A binder for this site on a leucine-rich repeat-containing protein from Encephalitozoon has to meet two kinds of chemistry at once. Exposed aromatic and aliphatic side chains need to be covered, while nearby lysines and arginines need polar partners or access to water. The binding effects described here, like the structures behind them, come from computation and have not been measured.

Target sequence: MNTKLRISILPFFLMHVLCSDNMNEALSIIKNLEDLKICDLHDMDLEFISPEMMEALKRNKKIRKLDLSDNKLKELPSDFGCLEWIEEVDASNNRIRRLPRSMKNMKNLKVLNLSNNRLRFFPWYLLKLRKEGIGSLRMLDLRCNPFYRIYHTSIARFLLNLFFGEIVKTGTEREQVSSTD

Starting minibinder: MFEEMFEKFERYLDSDDEDAEFSFADGDLEDGDSDFDLDLDDMDPDDAIRSLNILIGMTALAYSRPGISEEDKRELLEAMRVLGSELREYRRR

Co-folded model of the target and the binder:
Amino acid sequence: MNTKLRISILPFFLMHVLCSDNMNEALSIIKNLEDLKICDLHDMDLEFISPEMMEALKRNKKIRKLDLSDNKLKELPSDFGCLEWIEEVDASNNRIRRLPRSMKNMKNLKVLNLSNNRLRFFPWYLLKLRKEGIGSLRMLDLRCNPFYRIYHTSIARFLLNLFFGEIVKTGTEREQVSSTD
Amino acid sequence: MFEEMFEKFERYLDSDDEDAEFSFADGDLEDGDSDFDLDLDDMDPDDAIRSLNILIGMTALAYSRPGISEEDKRELLEAMRVLGSELREYRRR
Repeated sequence: MNTKLRISILPFFLMHVLCSDNMNEALSIIKNLEDLKICDLHDMDLEFISPEMMEALKRNKKIRKLDLSDNKLKELPSDFGCLEWIEEVDASNNRIRRLPRSMKNMKNLKVLNLSNNRLRFFPWYLLKLRKEGIGSLRMLDLRCNPFYRIYHTSIARFLLNLFFGEIVKTGTEREQVSSTD
Repeated sequence: MFEEMFEKFERYLDSDDEDAEFSFADGDLEDGDSDFDLDLDDMDPDDAIRSLNILIGMTALAYSRPGISEEDKRELLEAMRVLGSELREYRRR
């Protein structure tokens, strides 16, 4: 029994169209925000942010919060940090393995949620967002990421506390924020 | 001393180059016998070397901070010795 037939009565060709439909829907949401400050792209089965989506995001300088949570993103575009007016990014519950270094340029970024991703290296370059008078970062959630064990050592924890203090949340346990009980 | 290390690492942190690499030469590392057992065995060798170099750089940056206590400086020097010893040993593998 093919469970794909329950979604569609059409052949394999329609499945390819459905995969591109979520990307086109996301692009349409971005283009039709007008004056809205929240760009909500959560739970859209996105596997990447296309160049067209990035260009649309770049043209809307009224966006303050970008919700990318609960997708299948493996990375953010290398020019993601060009979105310097954004204050909040929720990229939790994705498959992100590393952040683009350009994110150190997001001087207005106050909240960054990267919990439940696939990060193995701690993104130390984000300390630029903690520099007094330059950066605004006040919450960094990195819980439930498979950081290499070296980042759980007392040496690494001392450095984390020294540079980030209490605004960074880390942990090797999966958090229950979005659990299905 | 640590001045050149600080400048190199700060340039690394400020770089937008996604391919930027950072490494300390063995001559930049403190001499010392350290048997600290960091759990690096589950790492790809290149990732271990990258992580050790970054943590050494962060340690040097922390040591240079204005107002850092003498107790914290001692901890950072010990951390530098542990990390440097591990980096040298790992490179020999």

The binder has 93 residues, so any higher number belongs to the target. Every replacement is in the binder, and each variant is built on the best design so far, initially the starting sequence.

The first variant is L13M/L61Q. L13, in helix 1, lies against target W124 and Y125, and L61, in helix 2, against F163. Variant and starting design are predicted to bind about equally, so the pair is not kept. M13 trades Y125 for L127, and Q61 still meets F163, which suggests that position 61 tolerates a polar side chain.

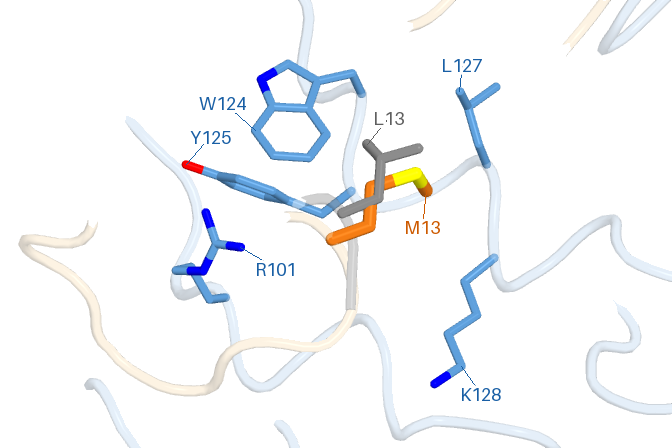
L13M near target W124, Y125 and L127, with the old side chain in gray, the new one in orange and target residues in blue. Only one of the repeated predictions is pictured each time, with dashes for its possible hydrogen bonds; the discussion ignores those that don't recur across predictions.

In L40F/A62L, the loop residue L40 starts out on I150 and the helix 2 residue A62 on F163. The change leaves predicted affinity about where it was and is dropped. F40 stays on I150, and L62 extends to L159 and L162. Binder R65 and A79 lose contacts, however, possibly offsetting the wider coverage.

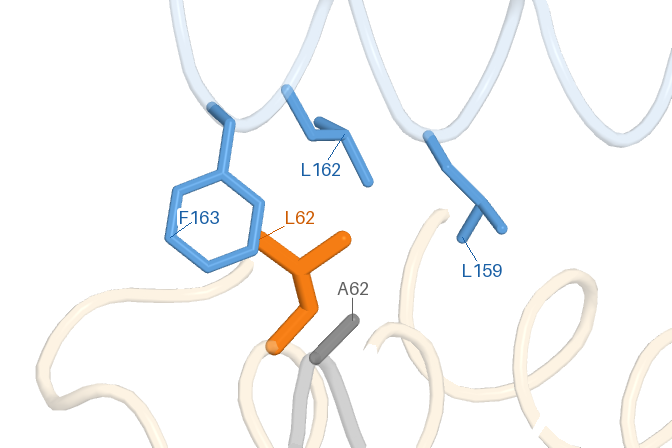
A62L with target L159, L162 and F163.

Y12W/R50I alters Y12, whose backbone hydrogen-bonds to R101, and R50, which rests on F121 from helix 2. Computed binding is essentially flat, and neither replacement is retained. W12 keeps the backbone bond and leans on R101, while I50 takes over at F121. A backbone bond can survive a side-chain swap, and the F121 contact seems not to require a charge.

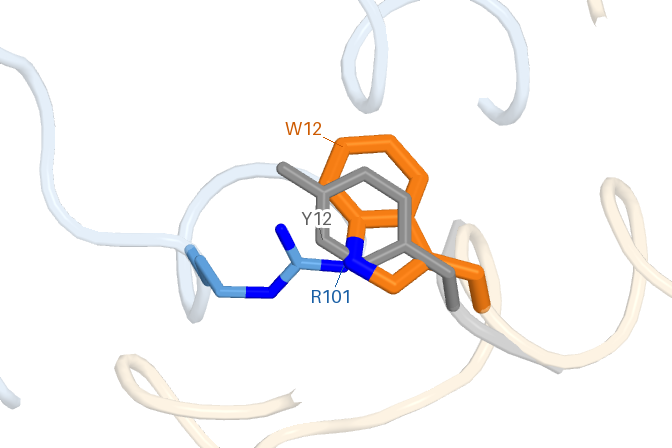
Y12W beside target R101.

D47M/M58H changes two helix 2 residues. D47 touches F121 and hydrogen-bonds to Y148, while M58 reaches W124, L127, L159 and F163. Against the starting design, this variant is predicted to bind far more weakly and is discarded. It has no reliable bound arrangement to inspect. Losing the aspartate's hydrogen bond could be responsible, as could putting a rigid, polar ring among hydrophobic groups.

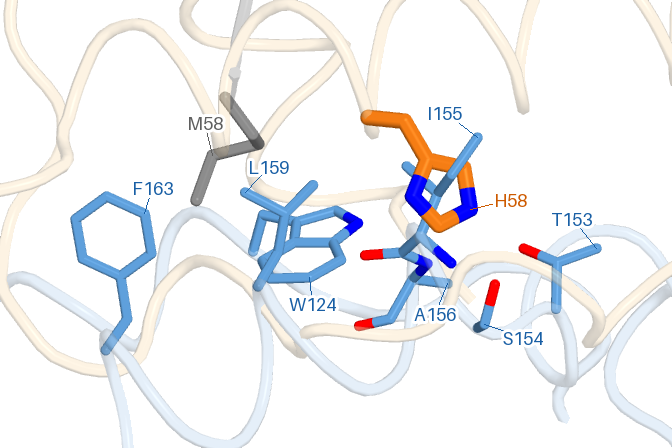
M58H, with the variant overlaid on the earlier design's pose, near target W124, L159 and F163.

Next comes L55W/L76Y. L55 in helix 2 contacts W124 and I150, and L76 in helix 3 contacts F158. The change sharply decreases predicted affinity, so both leucines stay. The model cannot place this binder with confidence. Crowding by one or both larger rings is plausible, but remains a guess.

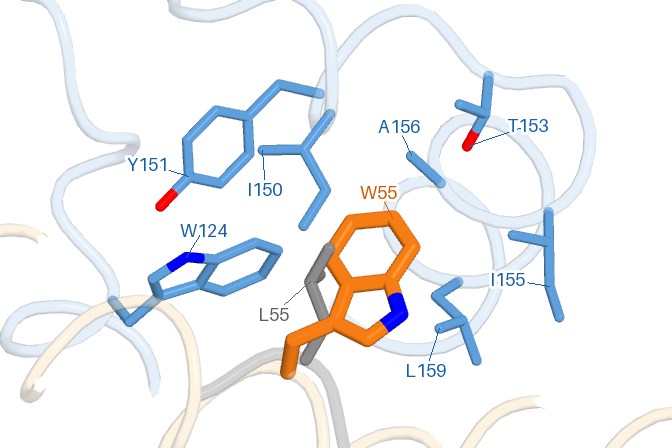
L55W among target W124, I150, Y151 and L159.

D16E/L76I revisits the leucine on F158 and lengthens loop residue D16, which forms a salt bridge with K104 and a hydrogen bond with N105. Predicted binding holds roughly level, and the starting design stays. E16 and I76 keep their predecessors' partners, as one might expect when charge and hydrophobicity are preserved.

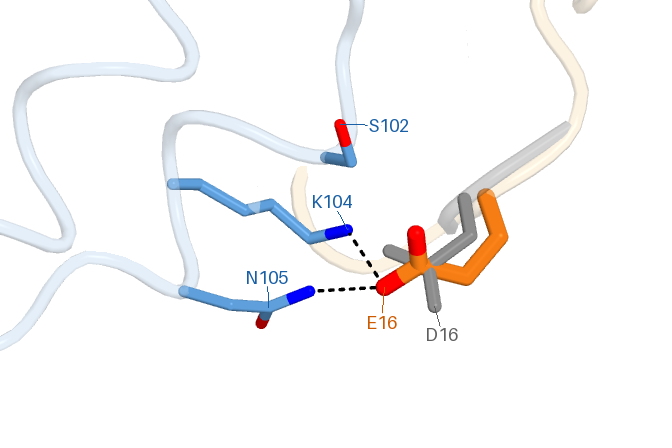
D16E with target K104 and N105.

M58A/E75R shortens the methionine that spans W124, L127, L159 and F163, and reverses the charge of E75, a helix 3 residue that only grazes F158. The variant is predicted to bind tighter and becomes the best design so far. A58 touches only W124, but R75 now lies against F158. Binder L76 also reaches L162, and the backbone of binder D39 bonds to that of I150. Arginine's long chain and flat end suit an aromatic face, and alanine may let the helices settle closer, though the two effects cannot be separated.

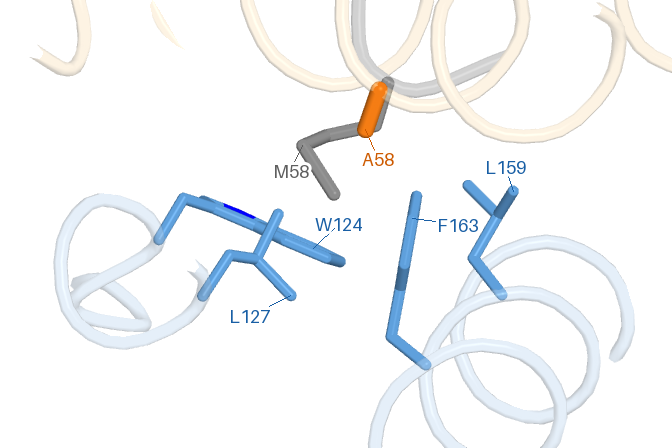
M58A with target W124, L127, L159 and F163.

D14N/D39P removes two negative charges. D14 in helix 1 forms a salt bridge with K128, and loop residue D39 forms one with R149 alongside its backbone bond to I150. The change increases predicted affinity and is carried forward with M58A/E75R. N14 hydrogen-bonds to K128, P39 nestles against R149, I150 and T153, and binder D41 takes up the salt bridge to R149. Proline may stiffen the loop in a useful shape while a neighbor supplies the charge, but N14 could also contribute.

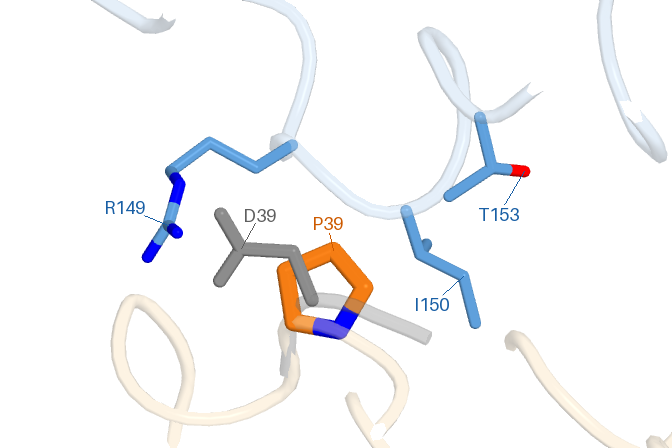
D39P with target R149, I150 and T153.

F9W/N14H changes helix 1, where F9 just brushes W124 and L127 and N14 bonds to K128. Modelled binding goes down, and the variant is set aside. W9 finds no lasting partner, H14 only skims K104 and K128, and binder L13 loses W124. The larger rings may disturb how this helix sits.

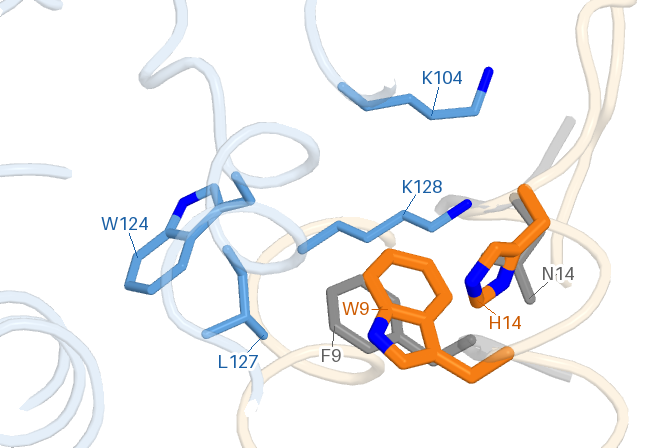
N14H and F9W near target K104, W124, L127 and K128.

D41E/L83Y lengthens the aspartate paired with R149 and enlarges L83, which meets I155 from helix 3. Compared with the best design so far, the variant is predicted to bind more weakly and is not kept. Both new residues hold the same partners, but binder V82 loses I155. The tyrosine may displace its neighbor, or glutamate may fit the loop less well.

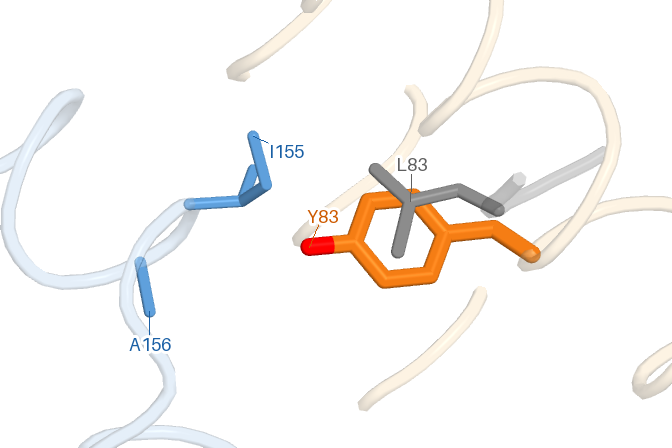
L83Y with target I155 and A156.

E18N/R50K involves the arginine on F121 and loop residue E18, which lies along P100 and R101 and bonds to the R101 backbone. Predicted affinity hardly changes, so nothing is carried forward. N18 gives up P100 but keeps the hydrogen bond, and K50 stays on F121. That bond may matter more than the charge at position 18.

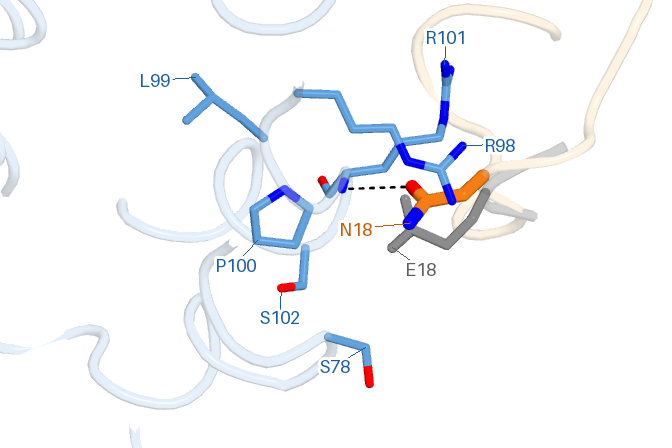
E18N near target L99, P100 and R101.

P39D/D41S restores aspartate where proline contacts R149, I150 and T153, and replaces the aspartate salt-bridged to R149. Computed binding falls, so P39 and D41 remain. D39 regains its backbone bond to I150 without a salt bridge, and S41 offers R149 only a hydrogen bond. The loss of both proline packing and ion pairing is a likely cause, in unknown proportions.

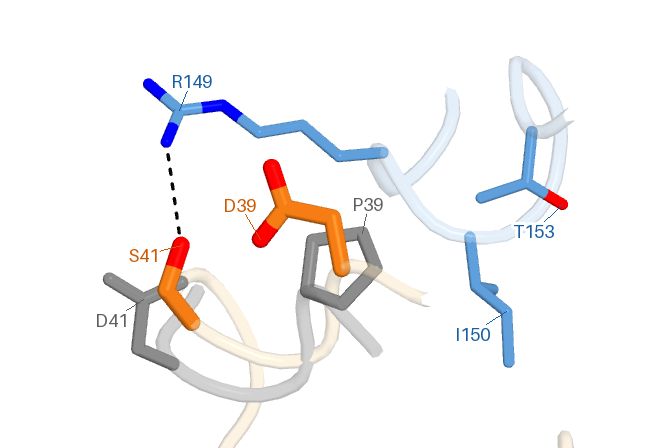
P39D and D41S with target R149, I150 and T153.

R50S/R65M removes the arginine on F121 and loop residue R65, which touches F163 and bonds to the L162 backbone. The variant and the best design so far are predicted to bind similarly, and the arginines stay. S50 makes no persistent contact, and M65 keeps only F163. Neither arginine appears essential.

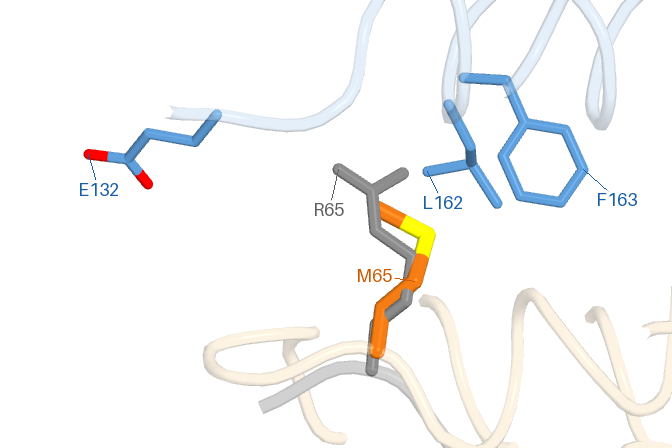
R65M near target E132, L162 and F163.

A62M/V82Y enlarges the alanine on F163 and the helix 3 valine on I155. The change lowers predicted affinity and is dropped. M62 adds L162, Y82 stays on I155, and further contacts appear elsewhere, so the contacts do not explain the decline. Leucine was tolerated at 62 in an earlier background, which casts some suspicion on the tyrosine without isolating it.

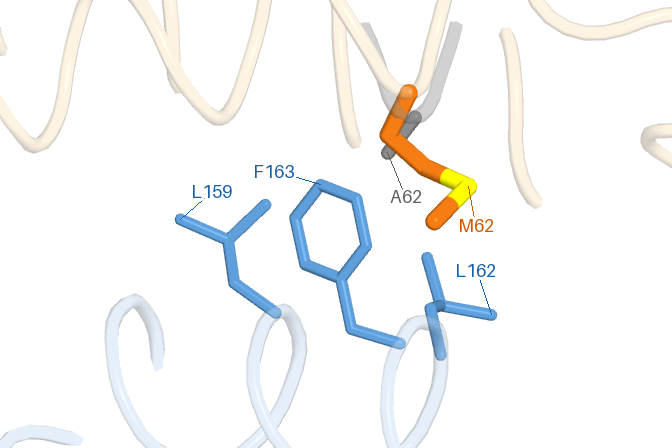
A62M with target L159, L162 and F163.

E10Q/M43Y alters E10 in helix 1, in marginal contact with K128 and K131, and loop residue M43, which rests on Y148 and I150. Predicted binding drops steeply, and the variant is discarded. Q10 has no stable partner. Y43 keeps the methionine's contacts and adds hydrogen bonds to the R149 and I150 backbone, yet the salt bridge to R149 shifts from binder D41 to D42, which loses its hold on Y148 and the R149 backbone. The ring may rearrange the loop unfavorably, although the lost charge at position 10 could matter too.

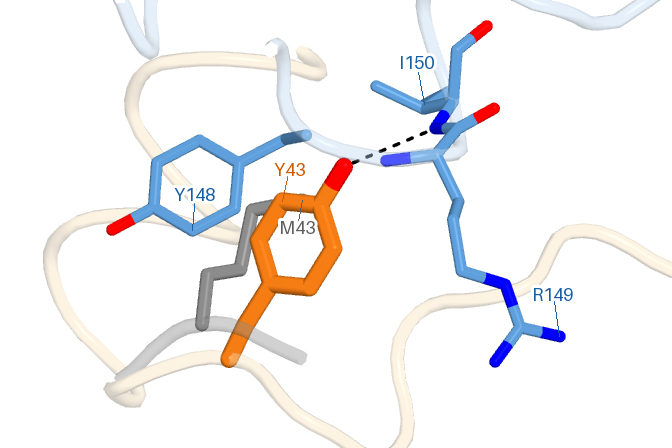
M43Y with target Y148, R149 and I150.

The best design overall is D14N/D39P/M58A/E75R. It has a confidently modelled interface and is predicted to bind far better than the starting design.

Final sequence: MFEEMFEKFERYLNSDDEDAEFSFADGDLEDGDSDFDLPLDDMDPDDAIRSLNILIGATALAYSRPGISEEDKRRLLEAMRVLGSELREYRRR

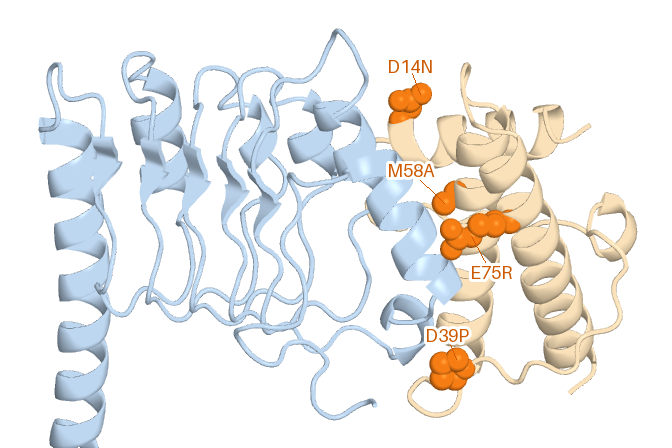
The final complex, with the target in pale blue, the binder in pale orange and the side chains that differ from the start as orange spheres.

For this target, the predictions favor covering the hydrophobic surface with small or medium aliphatic side chains. Binder L13, I54, L55 and A58 meet W124, while L40, M43, L52 and L55 meet I150. L61 and A62 cover F163, and A79, V82 and L83 cover I155. F158 is served by L76 and the long side chain of R75.

Around the polar parts of the site, the favored design places P39 and an acidic D41 at R149, D47 at Y148, N14 at K128 and an acid at position 16 by K104, with backbone hydrogen bonds to R101. Positions 18, 50, 61 and 65 appear tolerant of change.

The predictions argue against larger rings at positions 9, 14, 43, 55, 58, 76, 82 and 83, and against disturbing the P39/D41 pair. Those warnings all rest on paired replacements, and larger rings were tolerated at 12 and 40. Added contacts alone are a poor guide here, since several variants gain them with no rise in predicted affinity.